Mutating an antibody Fv against endoribonuclease YbeY

The surface this antibody covers on endoribonuclease YbeY, from an Omnitrophica bacterium, is made of several helices and the loops beside them. It mixes basic and acidic side chains with exposed aromatic and aliphatic ones. Every structure and every verdict on binding here comes from computation, not measurement.

Target sequence: MPELNIRKRKTARPNPKATRKTRVAVENLQKKVSLKLPRVAAIARAVLEYEGAREATLTIAFVSSPKIRSLNRRYLRRDYVTDVLAFDLRDRHRPGEVNGDIAICVDMALRNAKAYQTSLDRELVLYVAHGILHLLGFDDHAPADIRAMREKEREILEYLGTKINVVASGKCSVFRKPLTTDI

Starting heavy and light chains: VH: EVQLVESGGGLVQPGGSLRLSCAASGFTFGDHIIHWVRQAPGKGLEWVASIYPKSGRTSYADSVKGRFTISADTSKNTAYLQMNSLRAEDTAVYYCAREPLYSPGIPGYRFYFDYWGQGTLVTVSS VL: DIQMTQSPSSLSASVGDRVTITCRASQSIYDYLAWYQQKPGKAPKLLIYSADYLESGVPSRFSGSRSGTDFTLTISSLQPEDFATYYCQQAGFEEIIWTFGQGTKVEIK

Here is the predicted structure of the unmutated complex.
Amino acid sequence: MPELNIRKRKTARPNPKATRKTRVAVENLQKKVSLKLPRVAAIARAVLEYEGAREATLTIAFVSSPKIRSLNRRYLRRDYVTDVLAFDLRDRHRPGEVNGDIAICVDMALRNAKAYQTSLDRELVLYVAHGILHLLGFDDHAPADIRAMREKEREILEYLGTKINVVASGKCSVFRKPLTTDI
Amino acid sequence: EVQLVESGGGLVQPGGSLRLSCAASGFTFGDHIIHWVRQAPGKGLEWVASIYPKSGRTSYADSVKGRFTISADTSKNTAYLQMNSLRAEDTAVYYCAREPLYSPGIPGYRFYFDYWGQGTLVTVSS
Amino acid sequence: DIQMTQSPSSLSASVGDRVTITCRASQSIYDYLAWYQQKPGKAPKLLIYSADYLESGVPSRFSGSRSGTDFTLTISSLQPEDFATYYCQQAGFEEIIWTFGQGTKVEIK
């Protein structure tokens, strides 16, 4: 992921008490929305722990629409804007192991929060959970798999409860009014 | 098994009112955005309005703003289109349609209509 | 407002022909485009979503593609059941508004 360059940047580091088997790095690579990166990392760790991951190396990047389209085109040979991409970096798939990168489109999160009248916090956390589930081997291609994934996502969001406030105050010019986050 | 059944169409005079219903079955009604799309005789498709039943959020085409109101009753799995101040150009078959269940990642764009009802005819004529 | 310009408005073709229908967006819509088939007296049926993804149960002779703001529906070998009217549809990225092309009627020669 050279264009993303996630693994080389300074990011929110896990709490030293977190197991030596779990590493989560988070980067905010877009300017529309300020994010609480340590909170995102904590949420990602909570999802990994809830799903029983024994070993994890995970990088999460928040990007714009042009950037996620570029990543999708270059690395997955698809030319469209999406909300979340997951890149499995494992040489072999072992149960309970995660090694991957997640790219999250903030522009898409904003659109979907408006369309479904949810919060930006909830959308971004949903995309973190979705990306992790993909890296754990959940599929969402067939209709039954989509329903199973959505049911698991609902379960995870219920587990996280009210601890999903990842949007910081203070934003780029796109939001003229304060973003009110209801959880 | 997914079904959308429209009702309430008929003949109405200009300036009159009519209420359409869209009864849904075979899916969790509150989780899907519901749309009304109309088609005048011999003409193309025109989007009219949308609602997300869980939240009550609505959107309207400019051609109907101020005259039409979309609503939903999740306890009845039914969407409604209240049409007021009807005009001859509102004469059309009115379809109810839904968006797919929202899920991140696949394909990341849930902005199309995967199931449609069979439509109900509204005729606005003196 | 985003306008969708569909061409041609109608065409005549024979069974076995390759048919191509084009839809142009007045501005960038990325891949936010769907294609529908409508037979007389029936509701539209989804064929393709996200520009080039085939809906479940739709024959593989249907395909979609995108080049910038130009979108194409192709029927590789026309069948008798494919004589219908085809519509493209988009939703704007920044707005929650849905716009259809004016339709393309495919008739038997």

Numbering runs sequentially along each chain, not by an antibody scheme. Each variant is built on and compared with the template, meaning the best design so far.

The first variant changes Y to R at heavy-chain position 52 (CDR-H2) and Y to F at light-chain position 30 (CDR-L1). Its predicted target affinity is lower than the template's. Heavy-chain Y52 rests against target Y116, and light-chain Y30 against target R69 and V81. The variant has no reliable pose, so the cost of losing an aromatic ring cannot be separated from that of losing a hydroxyl.

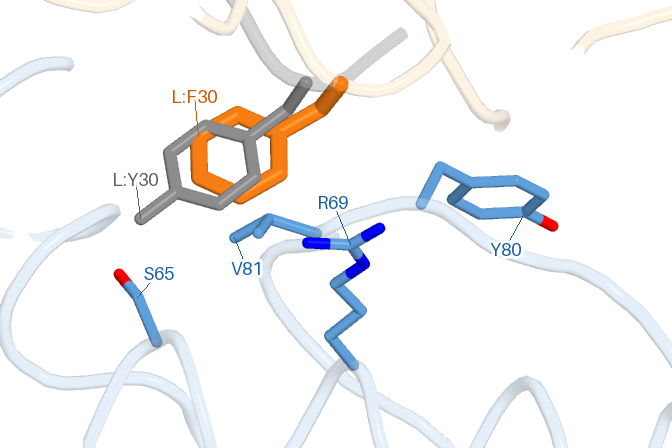
Light-chain Y to F at position 30 near target S65, R69, Y80 and V81, with the old side chain gray, the new one orange and target residues blue. Dashes in these pictures mark polar contacts in a single prediction; the text goes by what most predictions agree on, which may be fewer bonds.

Next come Y to T at heavy-chain position 109 (CDR-H3) and E to Y at light-chain position 94 (CDR-L3). Introduced together, they are a predicted improvement for binding. Heavy-chain position 109 makes no lasting target contact either way. Light-chain E94 only grazes target K114, whereas the tyrosine lies against target P178, a plausible pairing of rings. Elsewhere, heavy-chain P104 takes over from L101 against target R150. Neither mutation can be credited alone, and both enter the template.

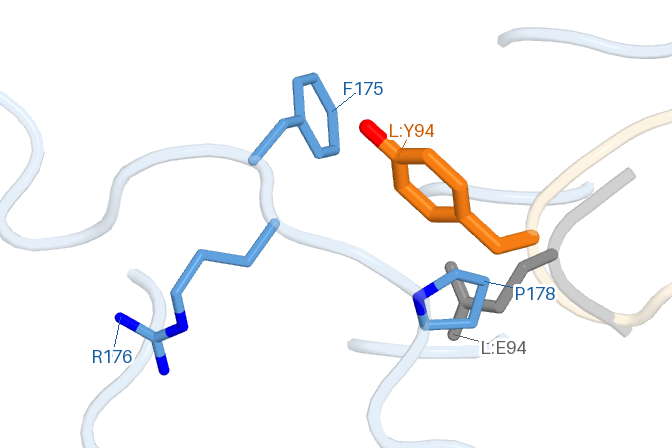
Light-chain E to Y at position 94, with target F175, R176 and P178.

A single mutation follows, F to H at heavy-chain position 111 (CDR-H3). Of the two designs, the better predicted binder is the template. The phenylalanine leans on target R111, and the smaller, more polar histidine may replace that contact poorly here, though the variant yields no dependable structure to check.

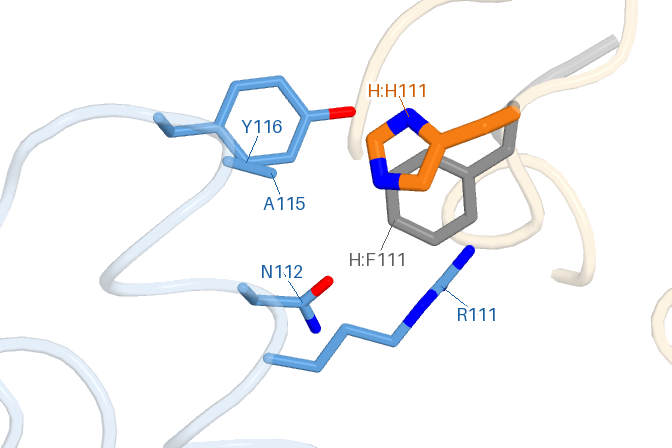
Heavy-chain F to H at position 111, with target R111, N112, A115 and Y116.

The next variant combines S to R at heavy-chain position 55 (CDR-H2) with three light-chain mutations: Y to W at position 30 and Y to G at position 32 (CDR-L1), and G to A at position 92 (CDR-L3). What it does to predicted binding is reduce it sharply. In the template, heavy-chain S55 hydrogen-bonds to target Q117. Light-chain Y30 covers target S65, R69 and V81, light-chain Y32 meets target M108, and the light-chain G92 backbone bonds to target R111. With all these disturbed and the pose unresolved, no one cause stands out.

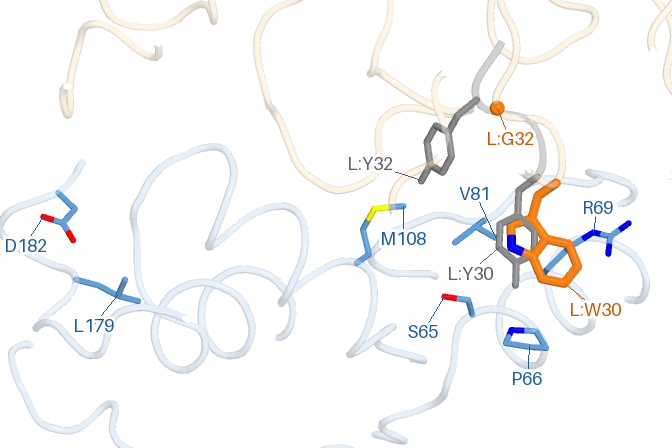
Light-chain Y to W at position 30 and Y to G at position 32, with target residues including S65, R69, V81 and M108.

With E to Y at heavy-chain position 99 (CDR-H3) and E to N at light-chain position 95 (CDR-L3), the Fv is expected to bind far less avidly than the template. The glutamates only brush target Y116 and R111, respectively, and the variant cannot be placed with certainty. Such light contacts do not explain the drop, though losing negative charge near a basic helix might contribute.

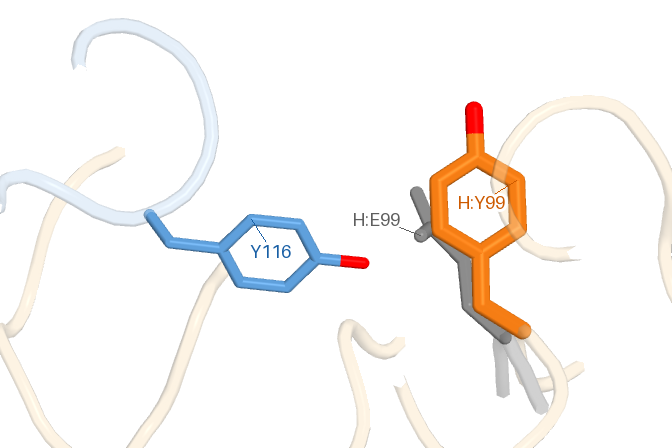
Heavy-chain E to Y at position 99, with target Y116.

Now I to F at heavy-chain position 33 (CDR-H1) joins F to H at heavy-chain position 111 and Y to F at light-chain position 53 (CDR-L2). In a word, the prediction is better. Heavy-chain F33 keeps the isoleucine's contact with target Y116, now ring against ring, while heavy-chain H111 leaves target R111 and just reaches Y116. Light-chain F53 stays against target R78 but loses the hydrogen bond to it and the contact with target Y80. Since the histidine was unfavorable alone, its companions probably offset or accommodate it. All three are carried forward.

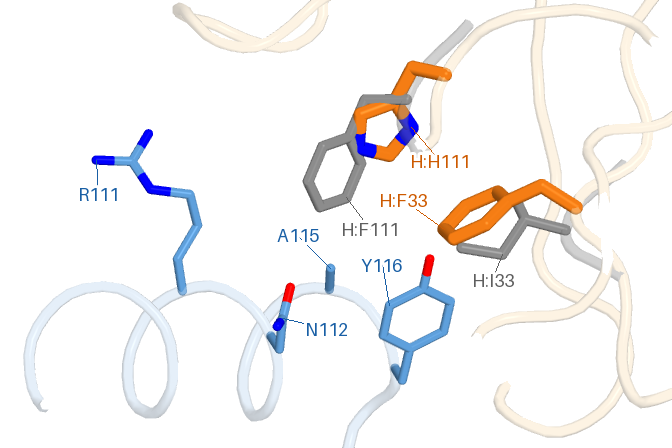
Heavy-chain F to H at position 111 and I to F at position 33, with target R111, N112, A115 and Y116.

Within heavy-chain CDR-H3, the next mutations are G to D at position 105 and G to Y at position 108. Predicted affinity is far below the template's. The heavy-chain G105 backbone hydrogen-bonds to target D83, and heavy-chain G108 skims the target loop from Y80 to T82. No credible complex emerges. Either side chain could crowd this close approach, and the aspartate would also bring like charge toward target D83.

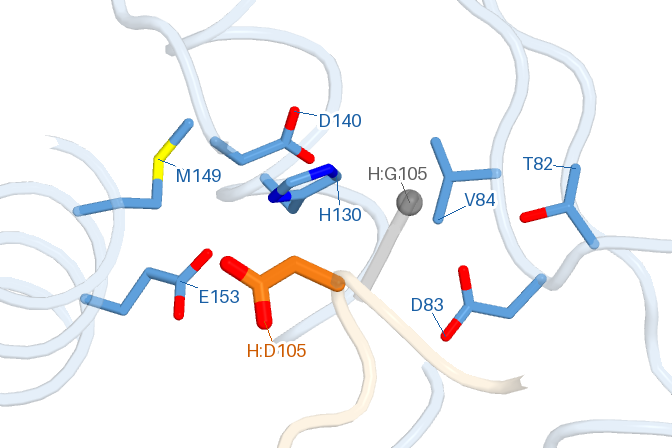
Heavy-chain G to D at position 105, with target residues including D83, V84, H130 and D140.

Introducing F to S at heavy-chain position 33 and F to M at light-chain position 93 (CDR-L3) is a large setback for predicted binding. Heavy-chain F33 covers target Y116, while light-chain F93 sits against target M108 and R111, bonding to the latter through its backbone. The variant's placement is uncertain, but a small serine and a flexible methionine plausibly offer less snug nonpolar surface than the rings.

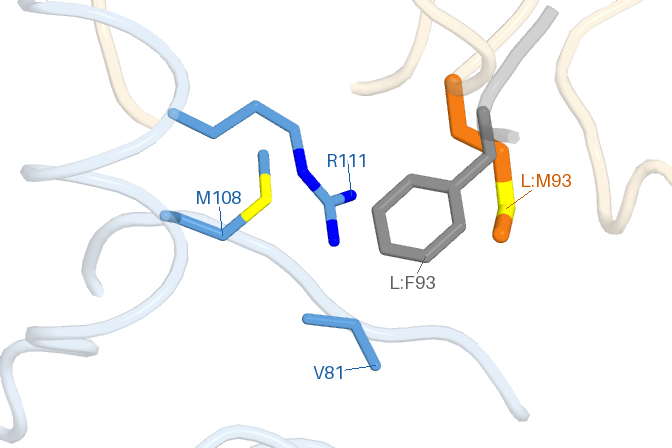
Light-chain F to M at position 93, with target V81, M108 and R111.

Y to R at heavy-chain position 52 returns, this time alone. Between template and variant, the predicted better binder is the template, by a wide margin. The tyrosine's contact with target Y116 gives way to an unresolved pose. Both variants carrying this arginine lose ground, suggesting that the site suits a neutral ring more than a long, charged side chain.

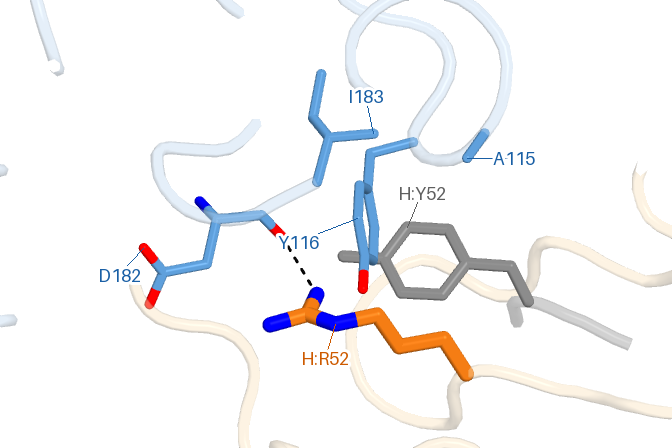
Heavy-chain Y to R at position 52, with target A115, Y116, D182 and I183.

The following variant has heavy-chain R to K at position 57 (CDR-H2) and I to Q at position 106 (CDR-H3), plus light-chain I to T at position 29 and Y to E at position 32 (CDR-L1). Its effect on predicted binding is to improve it greatly. Heavy-chain Q106 keeps the isoleucine's contact with target I146 and adds hydrogen bonds to the side chain and backbone of target D140, which an amide can make and a hydrocarbon cannot. Heavy-chain K57 stays against target A115, trading the arginine's contacts with target K114 for one with Q117. Light-chain Y32 had engaged target Y80 and V81, but neither E32 nor the old or new residue at light-chain position 29 holds a contact. The glutamine is an attractive but unisolated explanation. All four mutations join the template.

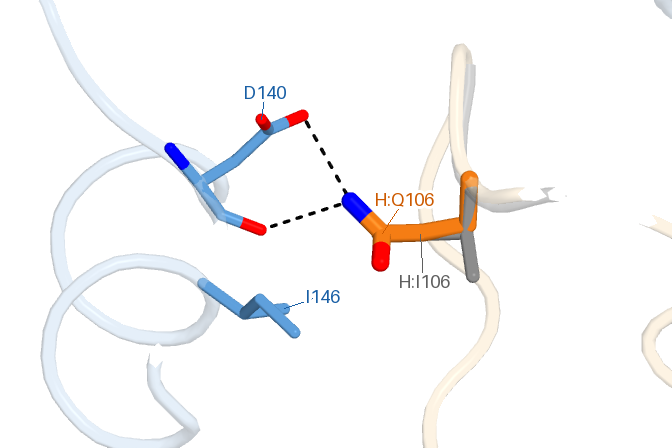
Heavy-chain I to Q at position 106, with target D140 and I146.

The variant with Y to W at position 102 and P to E at position 107, both in heavy-chain CDR-H3, is expected to bind less avidly than the template. Heavy-chain Y102 hydrogen-bonds to target N112, E123 and Y127 while lying against Y116. Tryptophan still touches target N112 and Y116 and keeps a backbone bond to target R150, but the other hydrogen bonds disappear. Heavy-chain E107 also loosens the proline's contact with target Y80, so either change may contribute.

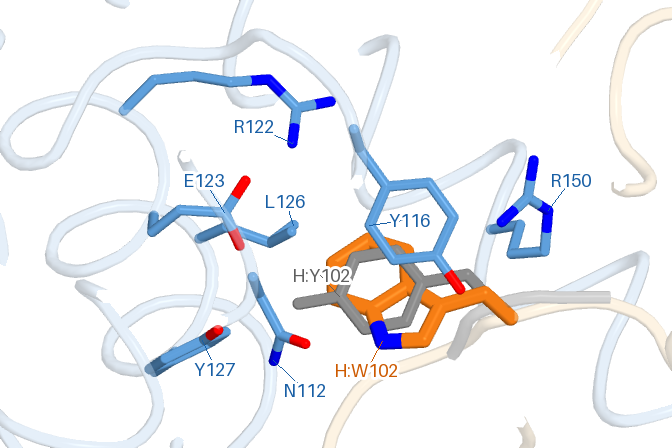
Heavy-chain Y to W at position 102, with target residues including N112, Y116, E123 and Y127.

For Y to L at heavy-chain position 102 alone, the short summary of the prediction is much worse. Leucine has neither ring nor hydroxyl, and the model finds no convincing pose. Taken with the tryptophan result, this suggests that the pocket rewards both aromatic bulk and tyrosine's hydrogen bonding.

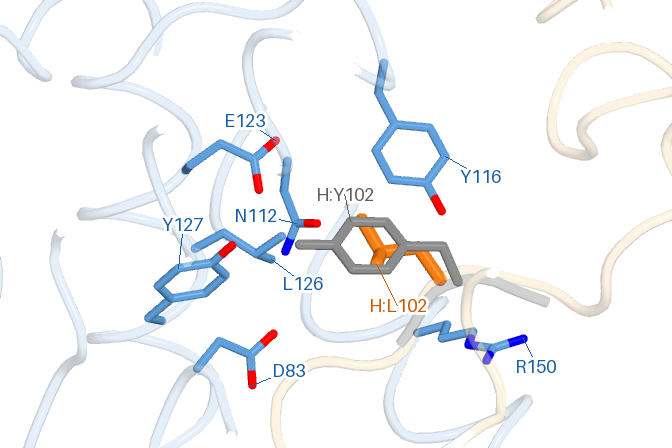
Heavy-chain Y to L at position 102, with target residues including N112, Y116, E123 and Y127.

Another variant carries heavy-chain L to I at position 101 and G to R at position 105 (CDR-H3), with light-chain A to Y at position 91 and Y to W at position 94 (CDR-L3). Its computed affinity is much lower than the template's. Heavy-chain I101 firms up a faint contact with target R150, and heavy-chain R105 retains the backbone bond to target D83 while reaching T82, D140 and I146. However, the pose shifts, and heavy-chain Q106 loses its bond to the target D140 backbone. Light-chain Y91 loses alanine's slight touch on target R111, and the backbone bond from light-chain position 94 moves from target K114 to R111. The new contacts appear not to pay for the rearrangement.

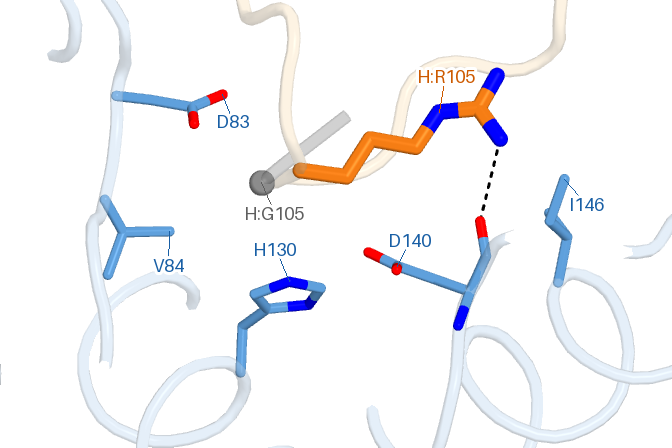
Heavy-chain G to R at position 105, with target D83, V84, H130, D140 and I146.

Pairing Y to L at heavy-chain position 102 with G to K at heavy-chain position 105 is a severe predicted setback for binding. The tyrosine's hydrogen-bond network is removed, a long side chain is added where the backbone meets target D83, and no trustworthy pose results. Leucine alone was already very costly, so the lysine's share is unknown.

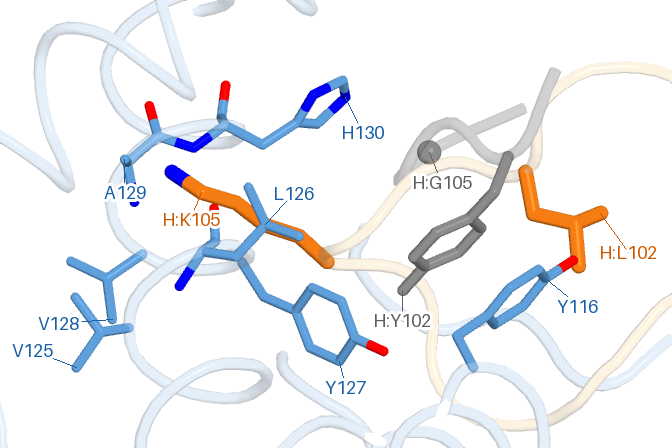
Heavy-chain Y to L at position 102 and G to K at position 105, laid onto the earlier design's pose, with target Y116 and V125 through H130.

Next is D to Q at light-chain position 31 (CDR-L1). Neither variant nor template is clearly the better predicted binder. Neither side chain holds on to the target in these models, which fits the indifference to losing a charge. The template is unchanged.

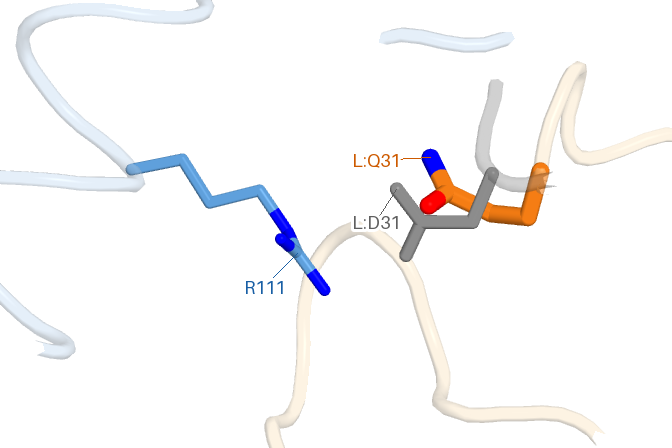
Light-chain D to Q at position 31, with target R111.

What G to I at heavy-chain position 105 does by itself is reduce predicted binding steeply. The glycine's backbone bond to target D83 is replaced by no well-defined arrangement. Acidic, basic and now hydrophobic replacements all appear in much poorer variants. Only this one is isolated, but the pattern suggests that the site needs glycine's small size or backbone freedom.

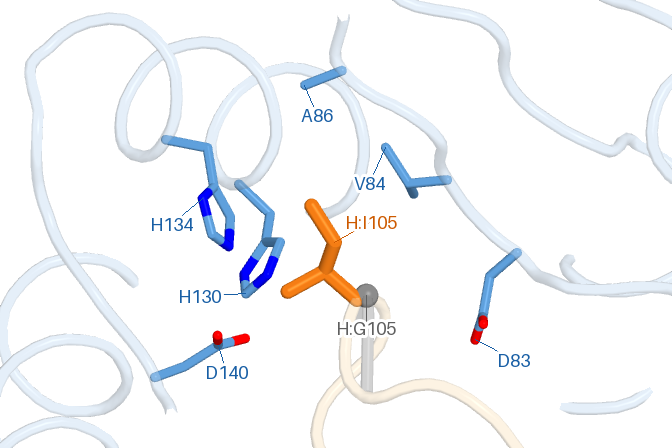
Heavy-chain G to I at position 105, with target residues including D83, V84, H130 and H134.

With T to G at heavy-chain position 109, the Fv is expected to bind more avidly than the template. Neither residue keeps a target contact, so direct interactions do not explain the gain; glycine may let CDR-H3 settle more comfortably. The mutation is kept.

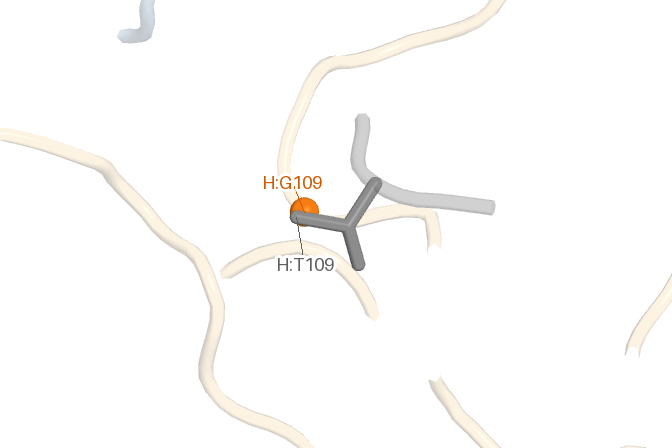
Heavy-chain T to G at position 109, with no target residue close enough to be drawn.

This last variant is the best overall, with a confidently modelled interface and much better predicted binding than the start. It carries heavy-chain F33, K57, Q106, G109 and H111, and light-chain T29, E32, F53 and Y94.

Final sequences: VH: EVQLVESGGGLVQPGGSLRLSCAASGFTFGDHFIHWVRQAPGKGLEWVASIYPKSGKTSYADSVKGRFTISADTSKNTAYLQMNSLRAEDTAVYYCAREPLYSPGQPGGRHYFDYWGQGTLVTVSS VL: DIQMTQSPSSLSASVGDRVTITCRASQSTYDELAWYQQKPGKAPKLLIYSADFLESGVPSRFSGSRSGTDFTLTISSLQPEDFATYYCQQAGFYEIIWTFGQGTKVEIK

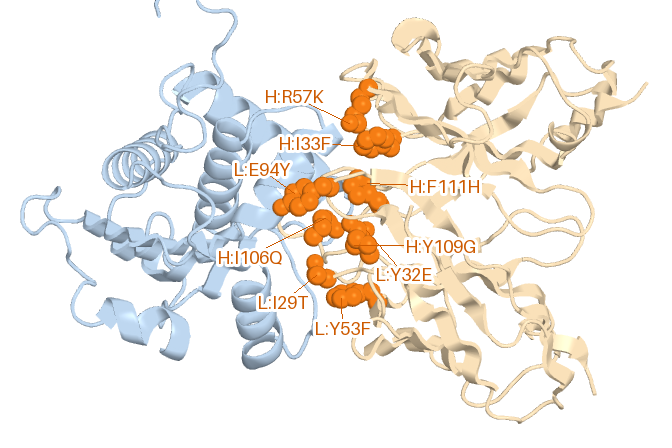
The final complex, with the target pale blue, the binder pale orange and side chains that differ from the start as orange spheres.

Some contacts have moved along the way. Heavy-chain Q106 now bonds through its backbone to target T82, so its earlier bonds to target D140 may not be essential. Light-chain E32 now forms a salt bridge with target R111, and heavy-chain R110 forms one with target D83.

For this target, the predictions favor an interface anchored by heavy-chain CDR-H3: tyrosine at position 102 to bond with target N112, E123 and Y127, and glycine at position 105 beside target D83. Glycine is also preferred to threonine at heavy-chain position 109. Heavy-chain P104, never varied, lies against target L126, Y127 and H130. Around target Y116, the predictions favor rings at heavy-chain positions 52 and 33, with firmer evidence for 52. Light-chain E32, G92 and F93 supply charge, backbone bonding and nonpolar cover for target R111, although none was tested alone. The changes to avoid are arginine at heavy-chain position 52, loss of the tyrosine at 102, and a side chain at 105, even one that makes new contacts.